Student: This site poses a mixed problem. A tryptophan, a methionine and a leucine offer greasy surface, but acids crowd around them, and an arginine and a lysine sit towards one end. A binder has to cover the grease and still answer charges of both signs. The target is a bacterial MarR family transcriptional regulator, from a family of proteins that typically bind DNA, and the binder is a 65-residue minibinder.
Target sequence: MPIEDEIKQSTFSSEKEKLLVNLLFTCGWVETNQQRFFKQHGISPQQYNVMRILRGQKGQSIPITAVSERMIDRMSNTSRLVDKLCKKGYVNRETCESDRRAVDLAITESGLQLLWKLDAELMDLQDKLITLTEQELIQLSTLLDKLRDKSNYEFNL
Starting binder: SELERALRYIVIYANSLVEAFEFMSFLAKGASGEEKEDLAERFLKHASELLEEIKENYEKAIAAL

Co-folded model of the target and the binder:
């Protein structure tokens, strides 16, 4: 469905404005579908991110601060995310004897089983969301990279 | 293509199988003989499920040739 129909706007001041709106709308659309997917599995995308980080430690525990540093999103509510994951049995938590404020986290066997299932189903979700041809995918990815090209020094943010 | 899709699933499940072994091996460190036997049984259950997914996708890949 064209972007004009999705947002009920028939005119734009420029092709640049139209592209910006379309890009933002499309990103929101992808995010909504991912949130719906993880909800079906009883977790949030942020909880999934915590589990992925802990999976990378191969069963070893790491401090909660190390998890926060690796989160894609900002550190707020990492403790709350972990609380929910612990209640579901996907993450183990223990306090450090040498520092009672320190919390060590490790993925559980049940958490790992969920990730094995999600790995396959996330590929299926991606295939359903992204139906472009191989050539279209390469062209779009190249154009997005070109759009962000930092060699354009005049765009200082 | 259906072939590429089937091959990607095979890789995903193969990686999961390796991870299952590594995790159970980690849990087995310091475990008693009885605990190791329980861990081995749980690993074999996980492996059986993952190998079935690999087999199904192998059959899909062959059918797509």
């Amino acid at each position: 469905m064209p972007i004009e129909d999705e947002i009920k706007q028939s005119t734009f001041s420029s092709e640049k404005e139209k592209l910006l709106v379309n890009l933002l709308f499309t990103c929101g659309w992808v995010e909504t579908n991912q949130q719906r997917f993880f909800k079906q599995h009883g977790i949030s995308p942020q909880q999934y991110n915590v589990m992925r980080i802990l999976r990378g430690q191969k069963g070893q525990s790491i401090p909660i601060t190390a998890v926060s540093e690796r989160m894609i999103d900002r550190m707020s509510n990492t403790s709350r995310l972990v609380d929910k994951l612990c209640k579901k049995g996907y993450v183990n938590r223990e306090t450090c004897e040498s520092d009672r404020r320190a919390v060590d986290l490790a993925i559980t066997e049940s958490g790992l089983q969920l990730l094995w299932k999600l790995d396959a189903e996330l590929m299926d979700l991606q295939d359903k969301l992204i139906t472009l041809t191989e050539q279209e995918l390469i062209q779009l990815s190249t154009l997005l990279d070109k759009l962000r090209d930092k060699s354009n020094y005049e765009f200082n943010l | 293509s259906e072939l590429e899709r089937a091959l990607r699933y095979i890789v995903i499940y193969a990686n999961s199988l390796v991870e299952a072994f590594e995790f159970m091996s980690f849990l087995a460190k310091g475990a008693s003989g009885e605990e190791k036997e329980d861990l081995a049984e749980r690993f074999l259950k996980h492996a059986s499920e993952l190998l079935e997914e690999i087999k199904e996708n192998y059959e899909k890949a062959i059918a797509a040739l």
How does the starting binder meet that surface?

Tutor: Mostly with helix 1. In the modelled complex, binder Arg5 and Arg8 pair with target Asp124 and Asp127, while Tyr9, Ile12 and Tyr13 lie along Ala120, with Tyr9 and Ile12 also reaching Met123. Ser16 and Ala20 touch Trp116. Further on, Glu19 pairs with Arg55 and Glu22 with Lys58, and Phe23 and Phe26 cover the loop around Gly59. Helix 2 adds Arg42 and His46, both at Glu109. Remember that nothing here is measured: the structures are computed, and each effect we discuss rests on how a structure prediction model rates the interface.

Student: Then the starting binder is our first incumbent. Take I12L/F23Y, both on helix 1. Is it true that this mutant would leave binding to the target unaffected?

Tutor: No, predicted binding would drop, and by a lot. Leu12 keeps Ile12's contacts with Asp119, Ala120 and Met123. Phe23 sat against Gly59, Thr108, Glu109 and Leu112; Tyr23 keeps Gly59 and Leu112, gains Ile107 and loses the other two. The whole pose shifts as well, and Met24 loses Glu109. Tyrosine's added hydroxyl may suit this greasy spot poorly, but the two swaps came together, so neither can be blamed alone. The incumbent stays.

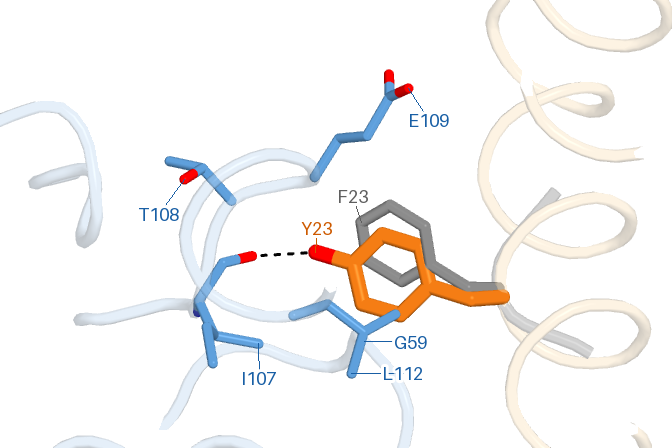
F23Y in close-up, with the old phenylalanine in gray, the new tyrosine in orange, and target residues Gly59, Ile107, Thr108, Glu109 and Leu112 in blue. In every panel, a dashed line is a polar contact in that particular model; the description keeps to bonds found in a majority of the models.

Student: Next, R5H/E19D, again on helix 1 and again on the starting binder. Could you say whether the binder then attaches to the target better than before?

Tutor: No, it is predicted to attach less well, a plain loss. Arg5 had a salt bridge with Asp124; His5 has a hydrogen bond to it and rests on Met123. Glu19 had a salt bridge with Arg55, a hydrogen bond to Trp116 and contact with Leu112. Asp19 keeps the hydrogen bond and touches Arg55, but the salt bridge and Leu112 are gone. Aspartate is one carbon shorter, which may leave its charge short of Arg55. The pair can't be separated, and the incumbent stays.

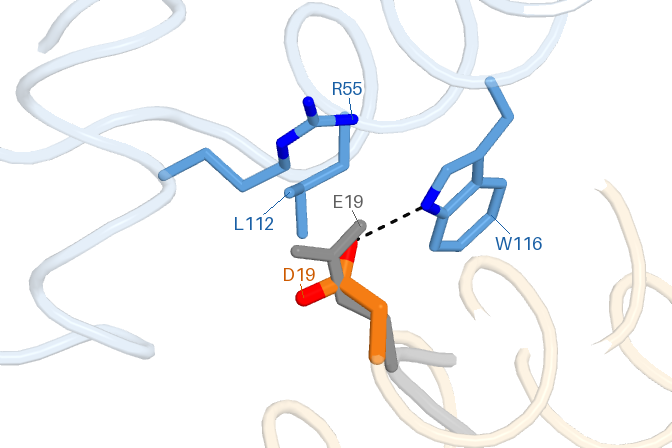
E19D in close-up, with target residues Arg55, Leu112 and Trp116.

Student: Now I12V/E22S, in the middle of helix 1 and further along it. Which direction does the predicted affinity move?

Tutor: Downward, and far. Val12 still touches Asp119, Ala120 and Met123, as Ile12 did. Glu22 had a salt bridge with Lys58, whereas Ser22 has no steady contact with the target. Serine carries no charge to offer a lysine, so that lost pairing is a plausible cause, though valine's smaller size could contribute. The incumbent is unchanged.

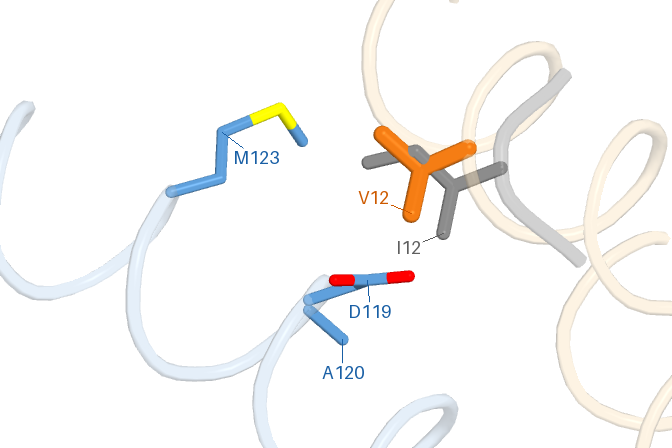
I12V in close-up, with target residues Asp119, Ala120 and Met123.

Student: A single swap, then: Y9K, near the start of helix 1. Would you call it a gain or a loss for binding?

Tutor: Seemingly a gain, by the prediction. Tyr9 rested on Ala120 and Met123. Lys9 keeps both contacts and adds a salt bridge with Asp124. A likely reason is that lysine brings a positive charge to an acidic stretch, while its carbon chain still covers the methionine. Y9K is carried forward, so the starting binder with Lys9 is the new incumbent.

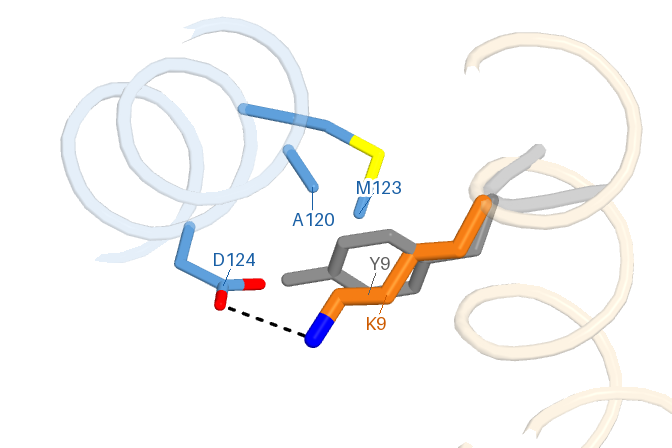
Y9K in close-up, with target residues Ala120, Met123 and Asp124.

Student: On that incumbent, try R5K/H46R, one swap on each helix. Any predicted binding penalty?

Tutor: Yes, a large one. Position 5 changes little: Arg5 only grazes Met123 and Asp124 in this incumbent, and Lys5 only grazes Met123 and Asp127. His46, on helix 2, had a hydrogen bond to Glu109 and also touched Gln113 and Trp116; Arg46 keeps only Trp116. An arginine might be expected to pair with Glu109, yet the model shows no such bridge. The lost helix 2 contacts may matter most, but this mutant alone can't prove it. Lys9 stays in the incumbent, and these swaps are dropped.

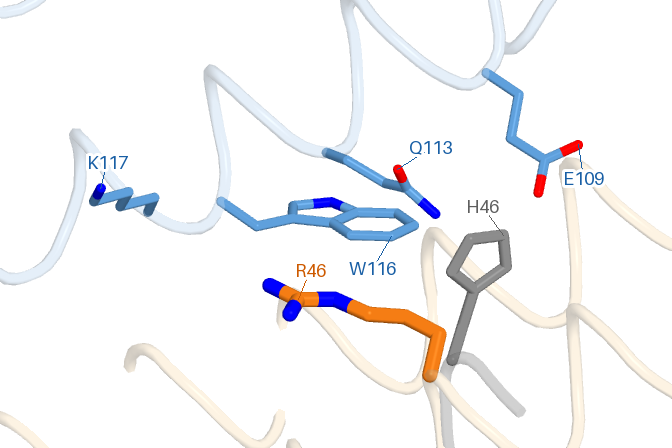
H46R in close-up, with target residues Glu109, Gln113, Trp116 and Lys117.

Student: What about M24F, towards the end of helix 1? Is it true that it would leave binding unaffected?

Tutor: Yes, essentially unaffected, as predicted. Met24 touches Glu109, and so does Phe24. Around it, Glu22 gains contact with Lys58 while Glu19 loses some with Arg55. Both side chains are large and greasy, which probably explains the tie. The incumbent keeps Met24.

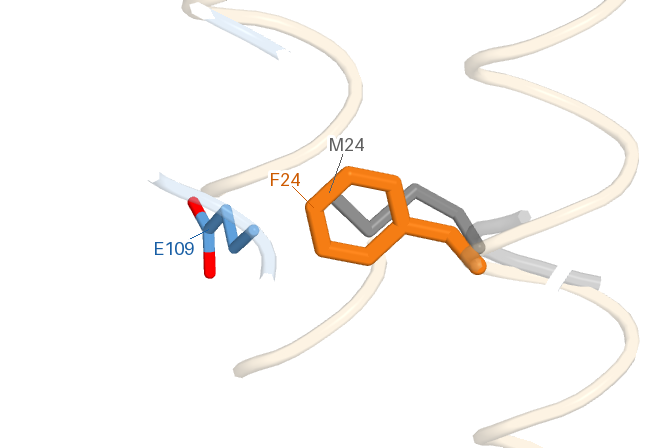
M24F in close-up, with target residue Glu109.

Student: S16A, mid-helix 1, facing the tryptophan. Does the binder attach better than before?

Tutor: No, about as before, by the prediction. Ser16 touches Trp116, and Ala16 does the same. Serine's hydroxyl had no hydrogen bond to the target in the model, so removing it probably costs little. Small shifts elsewhere, with Arg42 gaining contact with Glu109 and Lys9 losing Ala120, come to nothing overall. Ser16 stays in the incumbent.

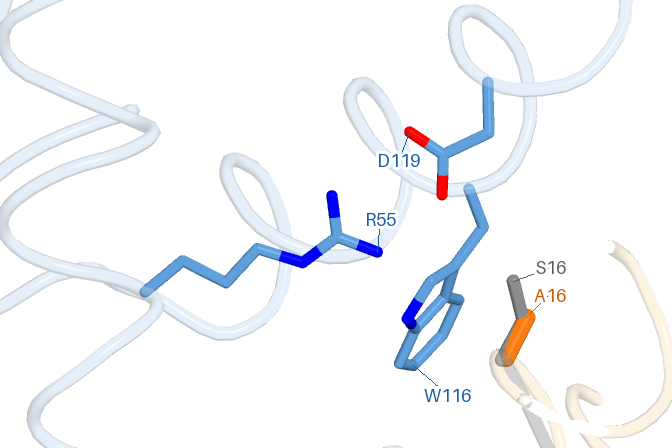
S16A in close-up, with target residues Arg55, Trp116 and Asp119.

Student: E22R/H46W, one swap on each helix. Where does the predicted affinity go?

Tutor: Downward, steeply. Glu22 had its salt bridge with Lys58; Arg22 puts a positive charge close to that same lysine. Trp46 keeps Gln113 and Trp116 and gains Leu112, but loses His46's hydrogen bond to Glu109. Glu19 also loses its hydrogen bond to Trp116. Repulsion between like charges is one likely contributor, though the tryptophan may share the blame. The incumbent stands.

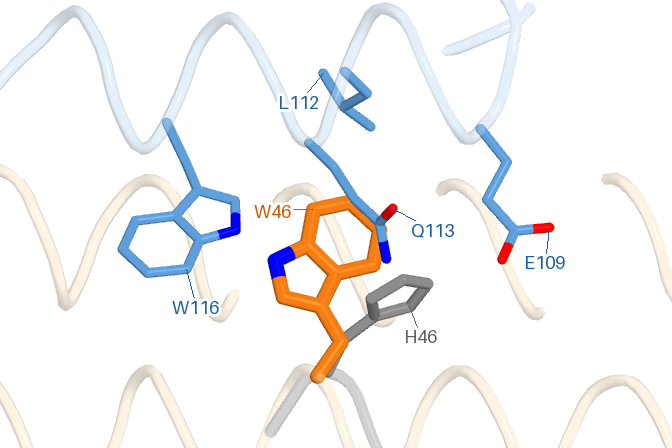
H46W in close-up, with target residues Glu109, Leu112, Gln113 and Trp116.

Student: E19I/F26R, both on helix 1. A gain or a loss, in your view?

Tutor: Seemingly a loss, and a large one in the prediction. Glu19 had the salt bridge with Arg55 and the hydrogen bond to Trp116. Ile19 touches Arg55 and Leu112 but makes neither polar bond, since its side chain has no polar group. Arg26 still lies against Gly59 and Gln60, as Phe26 did, so its contacts give no clue to its share. The incumbent holds.

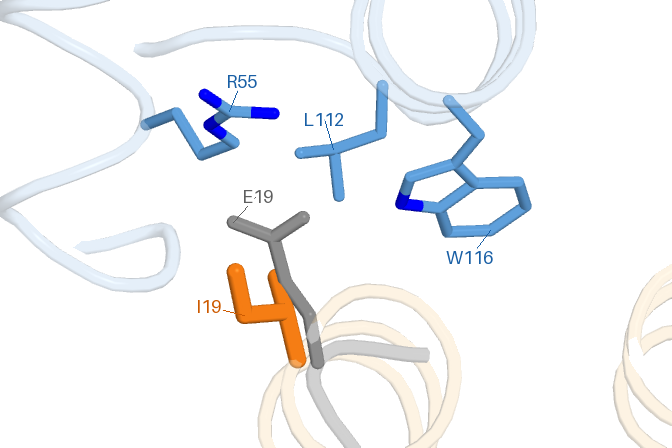
E19I in close-up, with target residues Arg55, Leu112 and Trp116.

Student: Y13V, in the first half of helix 1. Any binding penalty?

Tutor: Yes, a large predicted penalty. Tyr13 touches Ala120, whereas Val13 has no steady contact with the target, and neighbouring Ile12 loses Ala120 too. Valine is much smaller and lacks the aromatic ring, so it may simply not reach. Still, these are modest contacts for so big a fall, and they don't fully explain it. Tyr13 remains in the incumbent.

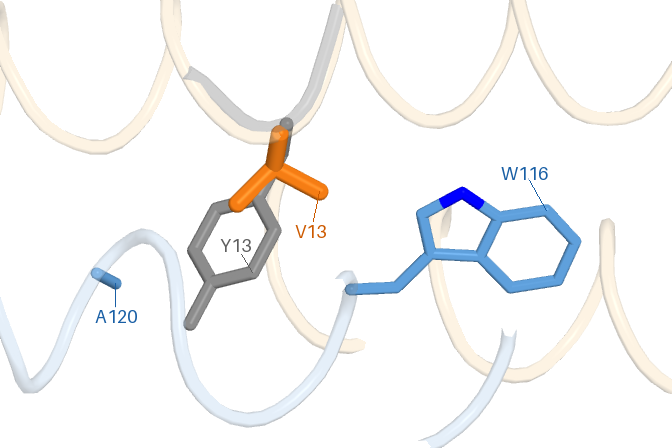
Y13V in close-up, with target residues Trp116 and Ala120.

Student: Back to position 19 with E19W as a single swap. Would binding be unaffected?

Tutor: No, predicted binding would drop sharply. Trp19 still lies against Arg55, but the salt bridge with it and the hydrogen bond to Trp116 both vanish. His46 and Met24 lose contact with Glu109 as well. With no second swap to share the blame, this isolates the position: a large aromatic ring apparently can't stand in for glutamate's negative charge beside Arg55. The incumbent keeps Glu19.

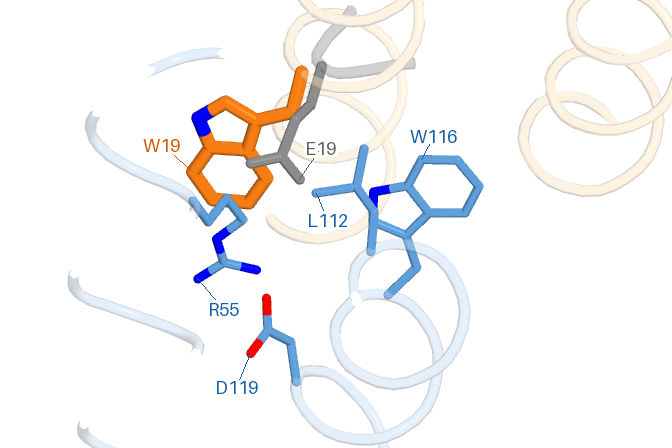
E19W in close-up, with target residues Arg55, Leu112, Trp116 and Asp119.

Student: S16Q/L50I, the first on helix 1 and the second on helix 2. Does this mutant attach better than the incumbent?

Tutor: Yes, it is predicted to attach better, a plain gain. Ser16 only touched Trp116. Gln16 keeps that contact, and its side chain adds hydrogen bonds to the backbone of Trp116 and to Asp119. Leu50 barely reached Trp116, and Ile50 has no steady target contact. Lys9, Ile12 and Tyr13 all lose Ala120, evidently without a net cost. Glutamine's longer polar side chain is the likelier source of the gain, but L50I was never separated from it. Both swaps are carried forward, so the incumbent now has Lys9, Gln16 and Ile50.

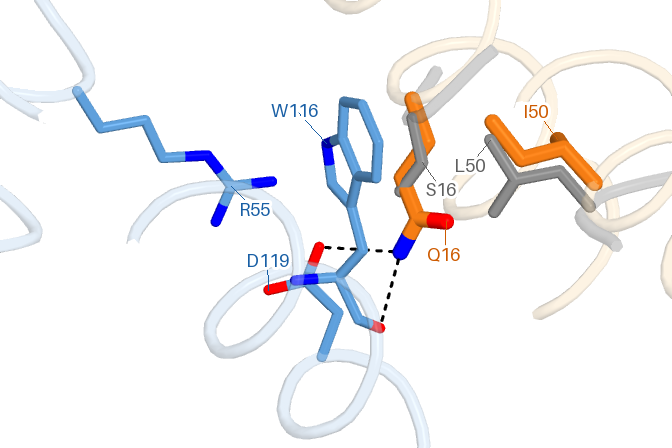
S16Q and L50I in close-up, with target residues Arg55, Trp116 and Asp119.

Student: On that new incumbent, G33P/H46N, both on helix 2. Which way does the predicted affinity move?

Tutor: Downward, a plain loss. Position 33, at the start of helix 2, has no steady target contact before or after. His46 had a hydrogen bond to Glu109 and touched Gln113 and Trp116; Asn46 has a hydrogen bond to Gln113 and still touches Trp116. The contacts don't settle the cause. Proline restricts the backbone and might disturb the helix, but this pair can't show that. The incumbent stays.

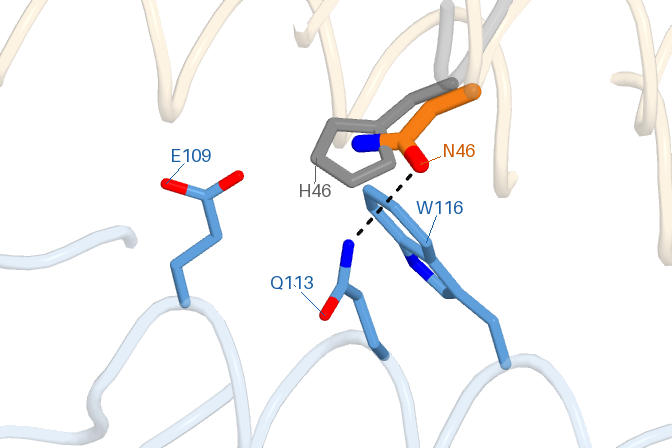
H46N in the G33P/H46N mutant, with target residues Glu109, Gln113 and Trp116.

Student: R5K/H46N, then, one swap on each helix. A gain or a loss?

Tutor: Seemingly neither; the prediction is a wash. Arg5 rests on Met123, while Lys5 only grazes Met123 and Asp124. Asn46 has hydrogen bonds to both Glu109 and Gln113 and keeps Trp116. Lysine preserves arginine's positive charge, which may be why so little changes. The incumbent keeps Arg5 and His46.

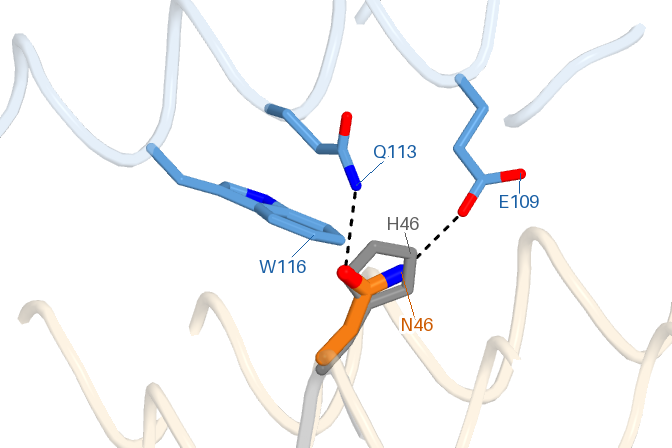
H46N in the R5K/H46N mutant, with target residues Glu109, Gln113 and Trp116.

Student: And H46N alone? Any penalty?

Tutor: None, and no bonus either, as predicted. Asn46 again has hydrogen bonds to Glu109 and Gln113 and touches Trp116, so one polar side chain seems to replace another. That casts light on the earlier pair: since H46N alone costs nothing, G33P is the likelier source of that loss. The incumbent is unchanged.

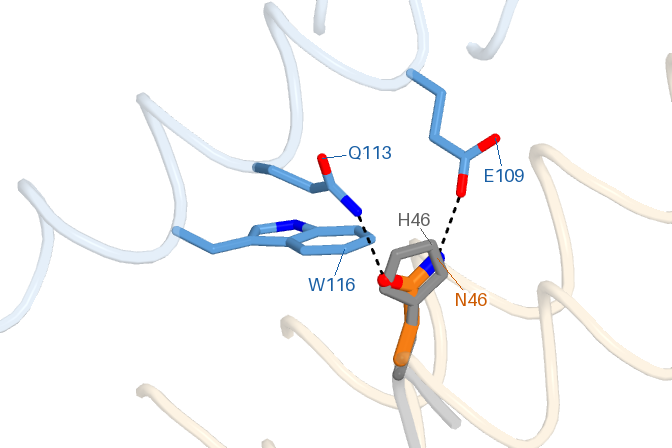
H46N as a single swap, with target residues Glu109, Gln113 and Trp116.

Student: Q16M/A20W, both on helix 1 near Trp116. Would binding stay unaffected?

Tutor: No, predicted binding would drop a great deal. Met16 still touches Trp116 but loses Gln16's hydrogen bonds to that residue's backbone and to Asp119. Trp20 gains Glu109 and Leu112 on top of Ala20's contact with Trp116, so extra contact doesn't rescue the mutant. Methionine can't replace those hydrogen bonds, a likely part of the loss, but the bulky tryptophan may matter as much. The incumbent stays.

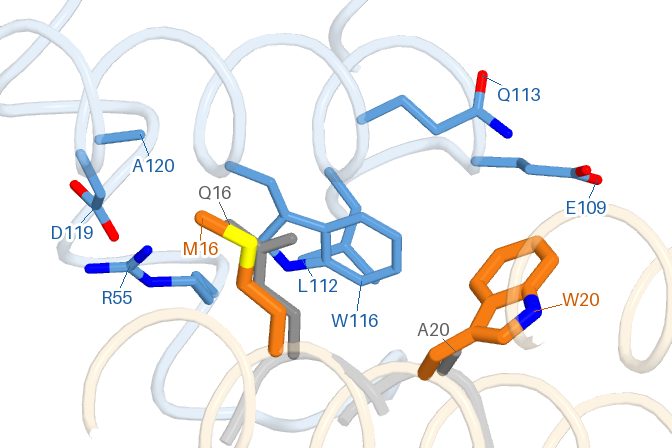
Q16M and A20W in close-up, with target residues Arg55, Glu109, Leu112, Gln113, Trp116, Asp119 and Ala120.

Student: I12L by itself, mid-helix 1. Does the binder attach better than before?

Tutor: No, about as before, by the prediction. Ile12 and Leu12 both touch Asp119 and Met123, and they are greasy side chains of the same size. This also shifts suspicion for the early I12L/F23Y loss towards F23Y, although that mutant was built on a different incumbent. Ile12 stays.

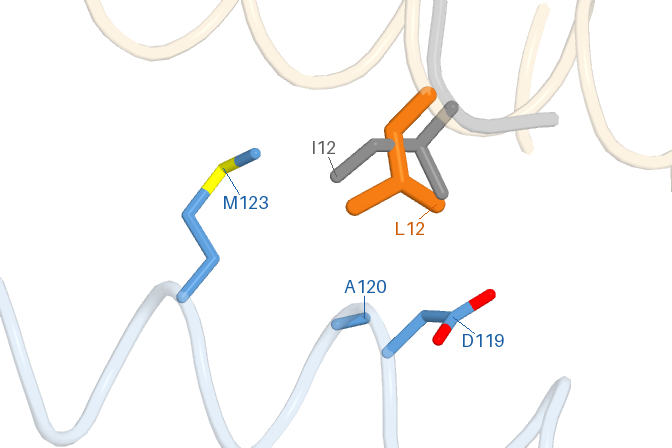
I12L in close-up, with target residues Asp119, Ala120 and Met123.

Student: So which design stands as the overall best?

Tutor: The incumbent with Y9K, S16Q and L50I, which is predicted to be far better than the starting binder. Whether it binds in reality is unknown.
Final binder: SELERALRKIVIYANQLVEAFEFMSFLAKGASGEEKEDLAERFLKHASEILEEIKENYEKAIAAL

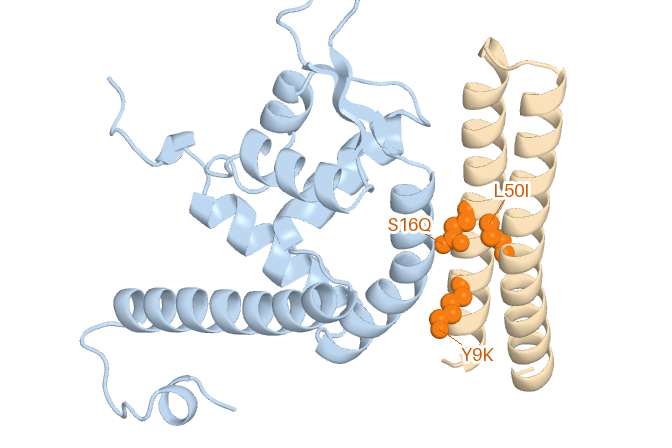
The whole final complex, with the target in pale blue, the binder in pale orange, and the side chains that differ from the start as orange spheres.

Student: What, then, does this target want from a binder?

Tutor: The predictions favor matching charge along helix 1. Near Asp124 and Asp127 they favor positive side chains: Lys9 is the clearest gain, Arg8 pairs with Asp127 but was never varied, and position 5 seems to accept arginine or lysine. At the other end, Arg55 and Lys58 call for acids. Glu19 is the firmest case, since tryptophan alone costs a lot there, and isoleucine and aspartate appear only in losing pairs. Glu22 looks similar, though serine and arginine were tried only alongside other swaps.

Between those ends, position 12 wants a greasy side chain, with isoleucine and leucine about equal. Position 16, facing Trp116 and Asp119, probably rewards glutamine, while serine and alanine tie below it. Tyr13 is best kept, even though its contacts don't say why. Phe23 is probably better left without a hydroxyl, and position 24 takes methionine or phenylalanine.

On helix 2, position 46 favors a modest polar side chain, histidine or asparagine, that can hydrogen-bond to Glu109; arginine and tryptophan appear only in mutants that lose badly. Arg42 pairs with Glu109 but was never varied. What the predictions advise against is losing or reversing the charge facing Arg55 or Lys58, trading hydrogen bonds near Trp116 for bulk, and, more tentatively, putting proline at position 33.